# Fitting a helical minibinder to nitrogen regulatory IIA protein

This site on the nitrogen regulatory IIA protein of Gammaproteobacteria mixes exposed hydrophobic side chains with arginines, histidines and a glutamate. A binder has to cover the greasy patches without leaving the polar groups cut off from both water and bonding partners.

Target sequence: MPLNDLLAAVQTQLCTATDRDSVLQAAAGLLACRQANAEQIYLNLCQREALGSTAIGHGIAIPHGRAPTLDRPRGALLRLATPVDFGGEEPVDLVFAMAVPAHYTHQHLMLLSELAELFSAPDIRQALREAGDARALREALDMTPPASAA

Starting minibinder, 71 residues: SEEADIKFNLIKIQFKDVAEAPQKEKLEFVKNVIEYIKFKMKEGKGFTKEQFKEMNKILKTLYKKEKELSN

Predicted complex (target, then binder):
């Protein structure tokens, strides 16, 4: 299951950034690895965001970008201390960033849709918002699988 | 509803992703987005009339793109 593989390796952070570009920089830092450096990931996140906001409502954004040097998707979850304008109808405090090797495949589309299903669960959003540190954020992702609700 | 709003906004995000798709990948991706939207409209509850109208407008645009890309 690609979502479960993605989530198992997700880095989590409480983030104090107060604008979208700074949030994308923090996300890129978490997504960076030997195969793809933070600066290139940041530029790719910005390039996609410039086409139109990745805010999906209810305080959530899913910035994403291609990283063709990766062999698998990478994810990062940031809970923002202060809601930040992401170009949507309301500011966001939950950001799930993703770097994908094949942006336009069926698997990519399914990953985005599974993330949206996960964040459709109010219990998961509440647990993420109540988390006191990065470990609590990690635990919130692990404790409330959305598949049983579907 | 909150669930419907999130799904609707994801569809708009995927539609924007189509515009960036390289020409070689665009037809396959358009087909996949069409099928996703159709599935969610059929499955989903709580979409407003305005959301359904916009999703149908997106579908109309995507069908046109599919036809153009298919020659």
């Amino acid at each position: 299951m690609p979502l479960n593989d993605l989530l198992a390796a997700v880095q989590t952070q409480l983030c104090t950034a107060t604008d979208r570009d700074s949030v994308l920089q923090a996300a890129a830092g978490l997504l960076a690895c030997r195969q793809a450096n933070a600066e290139q990931i940041y530029l790719n996140l910005c390039q996609r965001e410039a086409l139109g906001s990745t805010a999906i409502g209810h305080g959530i954004a899913i910035p994403h970008g291609r990283a063709p040097t990766l062999d698998r998707p990478r994810g990062a979850l940031l809970r923002l201390a202060t809601p930040v304008d992401f170009g949507g109808e309301e500011p966001v405090d939950l950001v799930f960033a993703m770097a994908v090797p094949a942006h336009y495949t069926h698997q990519h589309l399914m990953l985005l849709s599974e993330l949206a299903e996960l964040f459709s669960a109010p219990d998961i959003r509440q647990a993420l918002r109540e988390a006191g540190d990065a470990r609590a954020l990690r635990e919130a992702l692990d404790m409330t699988p959305p598949a049983s609700a579907a | 509803s909150e669930e419907a709003d999130i799904k609707f906004n994801l569809i708009k995000i995927q539609f924007k992703d189509v515009a960036e798709a390289p020409q070689k990948e665009k037809l396959e991706f358009v087909k996949n987005v069409i099928e996703y939207i159709k599935f969610k409209m059929k499955e989903g509850k709580g979409f407003t009339k305005e959301q359904f109208k916009e999703m149908n407008k997106i579908l109309k645009t995507l069908y046109k793109k599919e036809k153009e890309l298919s020659n």

Every structure and every effect on binding described here is computed, not measured.

The binder lays its first helix across the site, with its second helix alongside. Each variant is compared with the reference, the best design so far, and its mutations carry forward only if it becomes the new reference. Mutations are always in the binder; residues mentioned with numbers of 47 or higher belong to the target.

## Along the first helix and its neighbors

The first variant has leucine in place of Glu2, on the first helix, and isoleucine in place of Phe29, on the second. Predicted binding is unchanged. Leu2 gives up a salt bridge to the target's Arg125 but still lies against it, while Ile29 keeps Tyr104 and loses Leu109. Together, these losses seem tolerable.

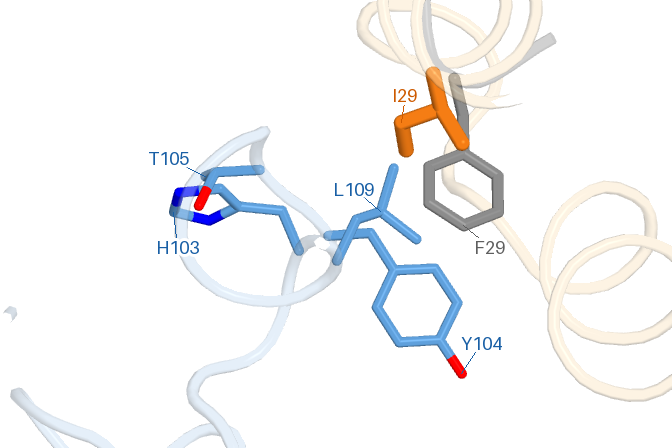
Isoleucine in place of Phe29 near Tyr104 and Leu109, with the old side chain gray, the new one orange and target residues blue. In every panel, a dashed line is a polar contact in that particular model; a bond that most other predictions lack is treated as absent in the text.

Serine in place of Glu2, with leucine in place of Asp17 farther along the helix, is expected to reduce affinity. Ser2 still hydrogen-bonds to Arg125. Leu17 rests against His108 and Leu109, but cannot reproduce aspartate's salt bridge to Arg48 or hydrogen bond to His64, which is probably the larger cost.

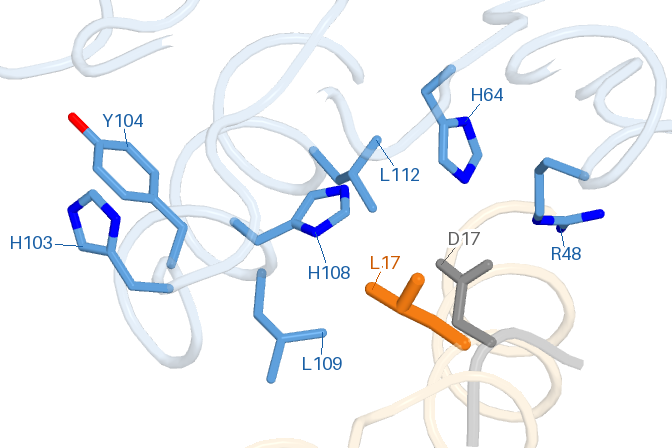
Leucine in place of Asp17, near the target's Arg48, His64, His108 and Leu109.

With glutamate in place of Ile13 and phenylalanine in place of Glu20, the design underperforms in silico. Glu13 pairs with Arg48, but isoleucine's packing against Thr54 and Ile62 disappears, as does its backbone hydrogen bond to Arg48. Phe20 spreads from Leu51 onto Gln47, Arg48 and Arg66, although removing an acid near these arginines may carry its own penalty.

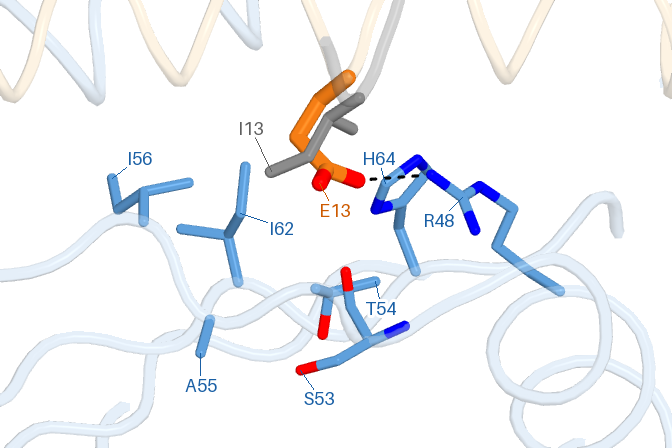
Glutamate in place of Ile13, near the target's Arg48, Thr54 and Ile62.

Tryptophan in place of both Glu3 and the loop residue Ala21 is predicted to impair binding. Trp3 hydrogen-bonds to Glu117, and Trp21 trades Tyr104 for Thr105, His106 and Leu109. Meanwhile the binder's Lys7 loses its salt bridge and Glu20 leaves Leu51, suggesting that the bulky rings disturb the fit elsewhere.

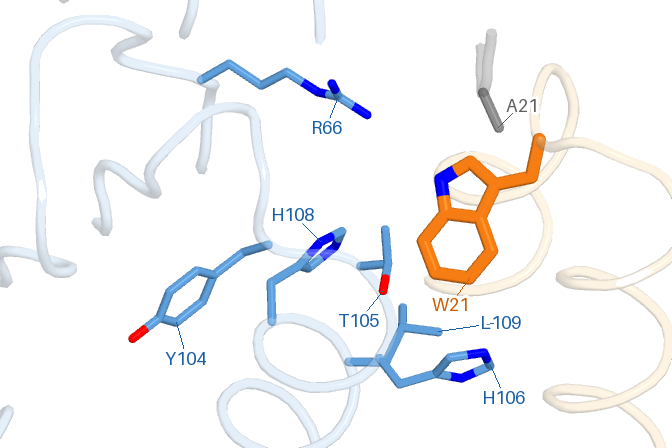
Tryptophan in place of Ala21, near the target's Tyr104, Thr105, His106 and Leu109.

## Facing the target's helix

Lysine in place of Leu10 and isoleucine in place of Val33 leave predicted binding about the same. Lysine's long hydrocarbon stem apparently stands in for leucine against Leu112, Ser113 and Ala116, and the residue adds a hydrogen bond to Ser113. On the second helix, Ile33 meets Leu109 as valine does.

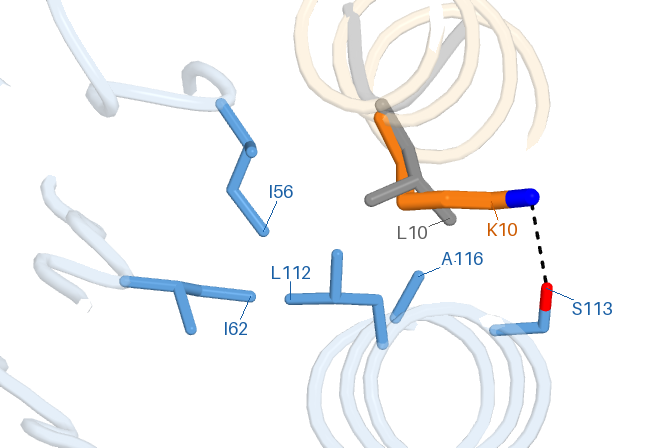
Lysine in place of Leu10, near the target's Leu112, Ser113 and Ala116.

Phenylalanine in place of Lys7, with serine in place of Glu25, is expected to enhance affinity greatly. This variant becomes the reference. Position 7 exchanges a salt bridge to Glu117 for packing against Ala116 and Glu117, and covering that surface may be worth more than an exposed ion pair. Position 25 only grazes the target either way, but nearby Glu28 gains a hydrogen bond to Thr105, so either mutation could contribute.

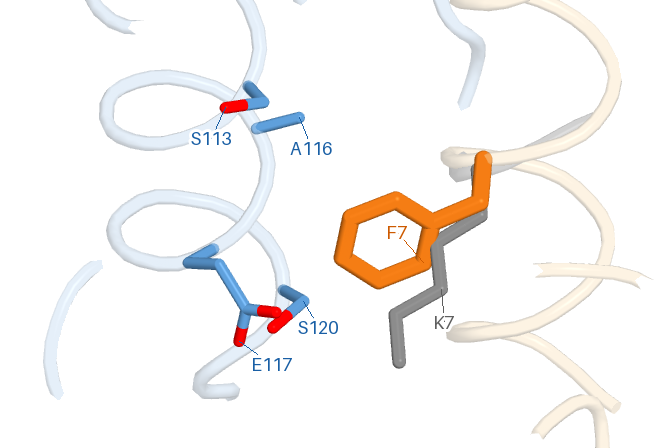
Phenylalanine in place of Lys7, near the target's Ala116 and Glu117.

## Around the arginines and histidines

With tyrosine in place of Glu2 and methionine in place of Lys16, predicted binding holds steady. Tyr2 keeps the contacts with His58 and drops the salt bridge to Arg125, again suggesting that this ion pair is dispensable. Position 16 stays at the fringe of Arg48 and Leu51.

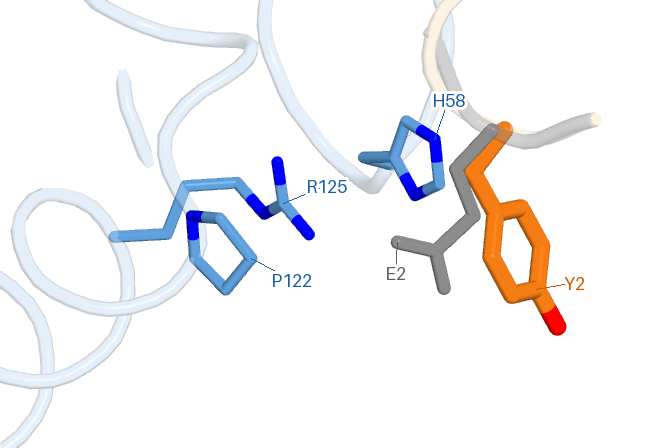
Tyrosine in place of Glu2, near the target's His58 and Arg125.

The next variant has glycine in place of Asp17 and isoleucine in place of Phe29. Predicted binding is sharply reduced. No reliable bound arrangement emerges, so there are no new contacts to interpret. Glycine removes the carboxylate serving Arg48, His64 and His108, and tends to destabilize helices. It is the likelier cause, since Ile29 is tolerated earlier, albeit in a different background.

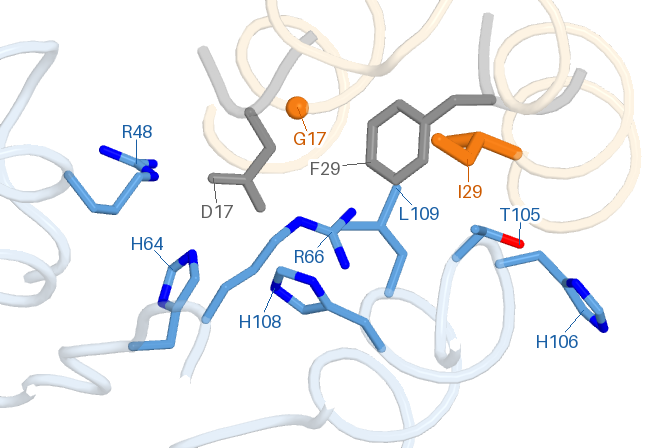
Glycine in place of Asp17 and isoleucine in place of Phe29, with the target's Arg48, His64, His108 and Leu109.

Leucine in place of Glu2 plus phenylalanine in place of Asn9 is predicted to impair binding severely. Leu2 touches His58, Ser120 and Arg125. Phe9 lies against Ile56 and Gly57 but cannot make asparagine's hydrogen bond to the Ile56 backbone, and the binder's Phe7 loses its packing. Because Leu2 also appears in a neutral variant, suspicion falls on position 9.

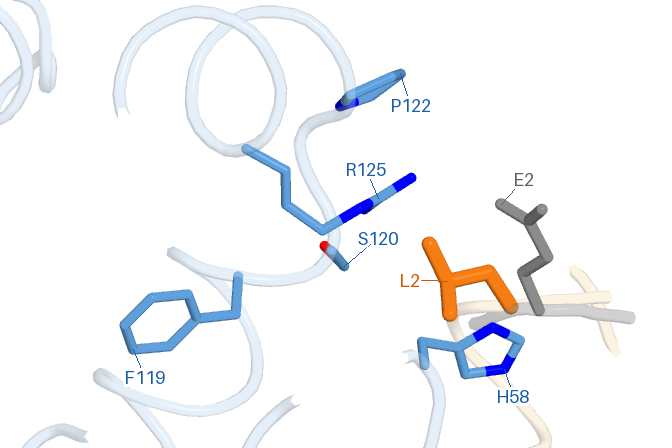
Leucine in place of Glu2, near the target's His58, Ser120 and Arg125.

A variant with histidine in place of Asp17 and glutamine in place of Asn32 underperforms by a wide margin in silico. Gln32 preserves the second helix's contact with His106. His17 still hydrogen-bonds to Arg48 and His64, but the salt bridge is gone, along with Ile13's backbone bond to Arg48. Hydrogen bonding alone seems a poor substitute for a compact negative charge.

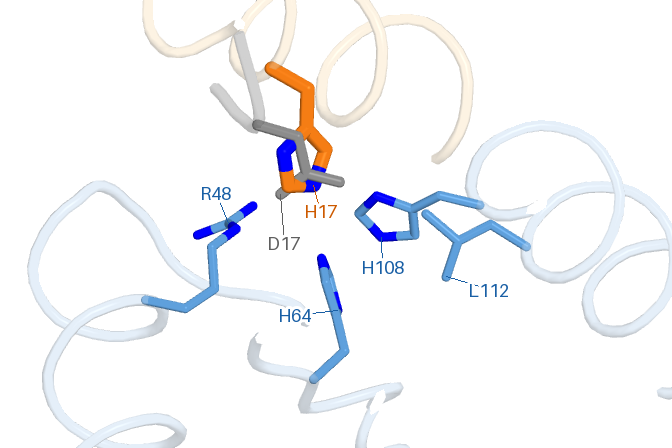
Histidine in place of Asp17, near the target's Arg48, His64 and His108.

## The two ends of the target's helix

Lysine in place of Glu3 and leucine in place of Val33 are predicted to improve binding, and both join the reference. Whereas Glu3 only brushes Ser120, Lys3 packs there and forms a salt bridge with Glu117, supplying the positive partner that position 7 no longer offers. Leu33 stays on Leu109, and Gln14 gains a hydrogen bond to that residue's backbone. The charge reversal is an appealing explanation, but it is not tested alone.

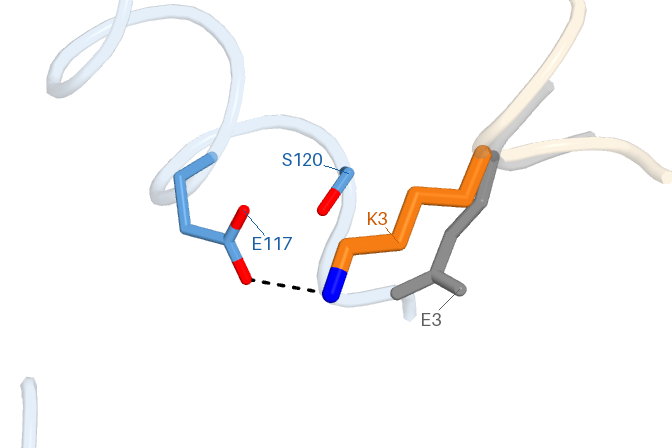
Lysine in place of Glu3, near the target's Glu117 and Ser120.

With aspartate in place of Asn32 and isoleucine in place of Gly44, predicted binding is essentially unchanged. Asp32 retains asparagine's contacts with Thr105 and His106, adding a hydrogen bond to the His106 backbone to no evident benefit. Position 44 sits in a loop and makes no lasting contact with the target.

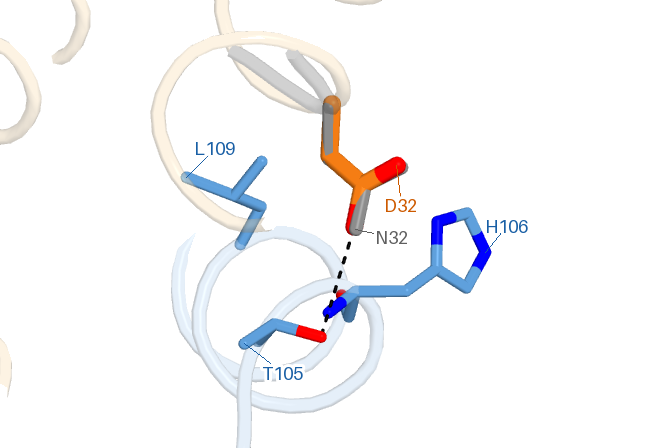
Aspartate in place of Asn32, near the target's Thr105 and His106.

## The first helix's contact face

Glutamine in place of Glu2, together with glutamate in place of Asp17, is expected to reduce affinity substantially. Gln2 turns the Arg125 salt bridge into a hydrogen bond. Glu17 keeps its charge pairing with Arg48 and bonds to His64 and His108, so its own contacts hardly explain the drop. However, the binder's Glu20 loses both Arg48 and Arg66, hinting that one extra methylene shifts this end of the helix.

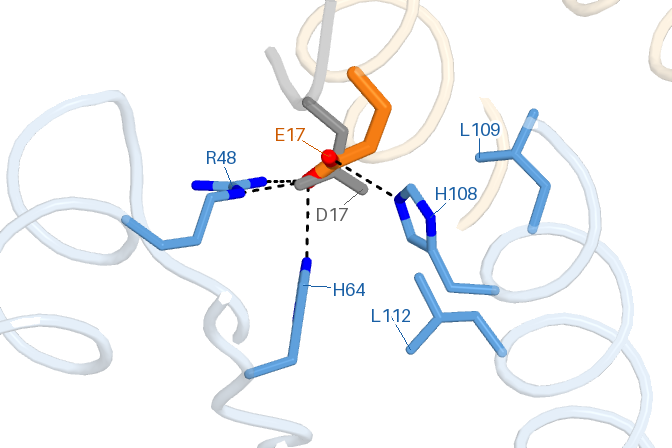
Glutamate in place of Asp17, near the target's Arg48, His64 and His108.

Tryptophan in place of Ile6 and tyrosine in place of Gln14 give a variant that underperforms in silico. Trp6 adds Ile56, Phe119 and Arg125 to isoleucine's contacts, but neighboring Phe7 comes away from Ala116 and Glu117. Tyr14 reaches His108 while forfeiting the hydrogen bond to the Leu109 backbone. The larger side chains may displace more useful interactions than they create.

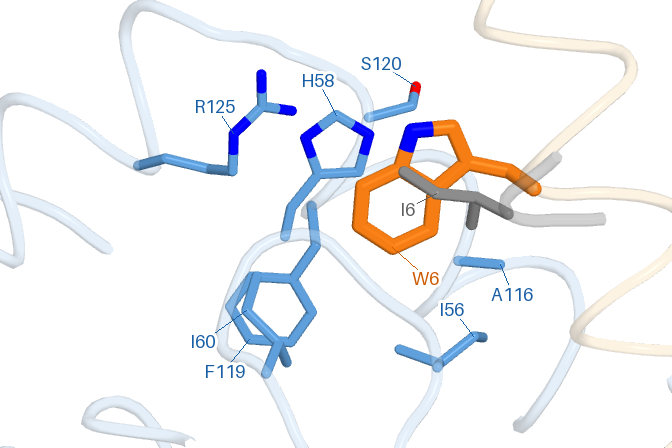
Tryptophan in place of Ile6, near the target's Ile56, His58, Ala116 and Phe119.

## Either side of the binder's connecting loop

With lysine in place of Glu20 and alanine in place of Ser25, predicted binding is reduced. In the reference, Glu20 touches Arg48 and holds Arg66 through a salt bridge and a bond to its backbone. Lys20 settles against Gln47 and Leu51 instead, plausibly repelled by the arginines. Position 25 remains peripheral.

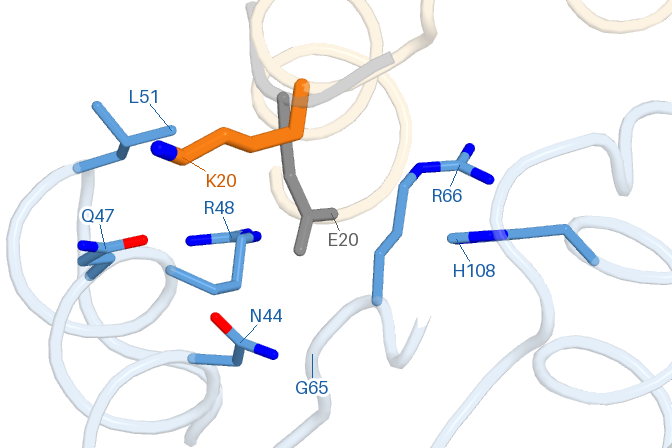
Lysine in place of Glu20, near the target's Gln47, Arg48, Leu51 and Arg66.

On the second helix, threonine in place of Glu28 and valine in place of Phe29 are predicted to impair binding greatly. Thr28 touches His106 instead of hydrogen-bonding to Thr105, and Val29 no longer reaches His108. The binder's Glu20 and Pro22 also lose contacts with Arg66, so shortening both side chains may loosen the whole corner.

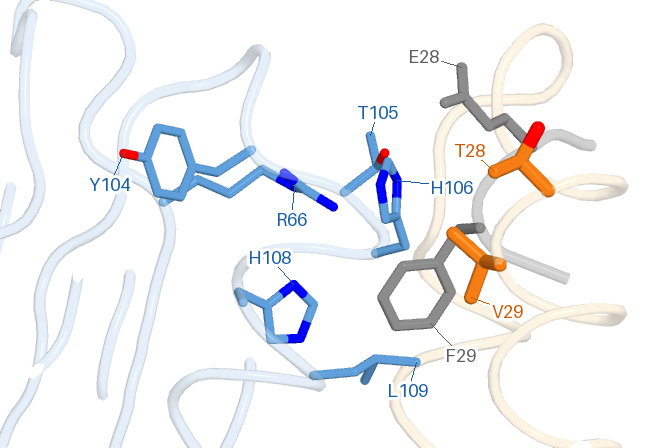
Threonine in place of Glu28 and valine in place of Phe29, near the target's Thr105, His106 and His108.

Lysine in place of Glu20, now with histidine in place of Glu28, is expected to reduce affinity steeply. Lys20 leaves the arginines for Leu51, His28 exchanges the Thr105 hydrogen bond for contact with His106, and Phe7 loses its packing. The drop exceeds that of the other Lys20 variant, which points to a contribution from Glu28.

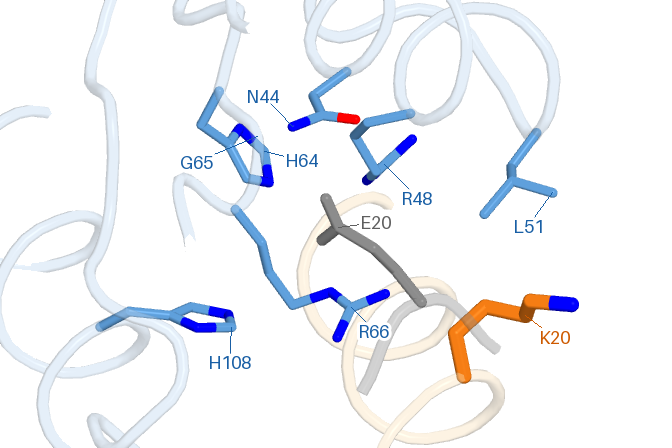
Lysine in place of Glu20, near the target's Arg48, Leu51 and Arg66.

## The whole interface

The best design overall has lysine in place of Glu3, phenylalanine in place of Lys7, serine in place of Glu25 and leucine in place of Val33. It far outperforms the starting design in silico, and its interface is modelled with confidence.

Its sequence: SEKADIFFNLIKIQFKDVAEAPQKSKLEFVKNLIEYIKFKMKEGKGFTKEQFKEMNKILKTLYKKEKELSN

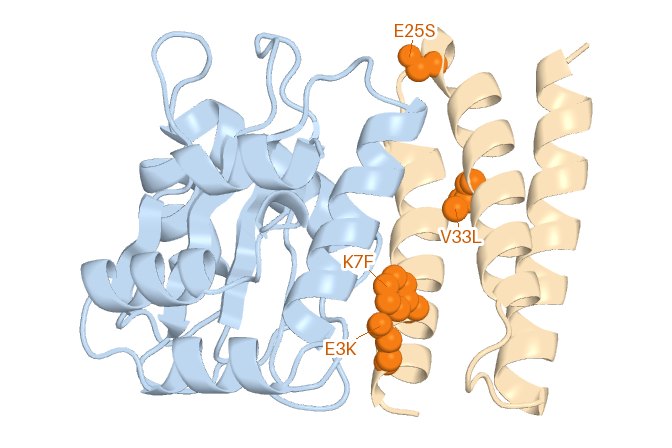
The final complex, with the target pale blue, the binder pale orange and side chains that differ from the start as orange spheres.

What does this target want? Because the mutations come in pairs, each position's role is an inference, but the predictions most consistently favor aspartate at binder position 17, facing the target's Arg48 and His64. Variants with leucine, glycine, histidine or even glutamate there all underperform. Along the same helix, they favor Asn9 for its bond to the target's backbone, a hydrophobic Ile13, and an acidic Glu20 beside Arg66.

Against the target's helix, the predictions favor an aromatic Phe7 over Ala116, a positive Lys3 near Glu117, Glu28 reaching Thr105, and hydrophobic side chains at positions 29 and 33 around Leu109. Positions 2, 10, 16, 32 and 44 each tolerate at least one alternative. The choices to avoid appear to be a positive charge at position 20, shortening positions 28 and 29 together, and large rings that gain surface at the expense of existing hydrogen bonds or a neighbor's packing.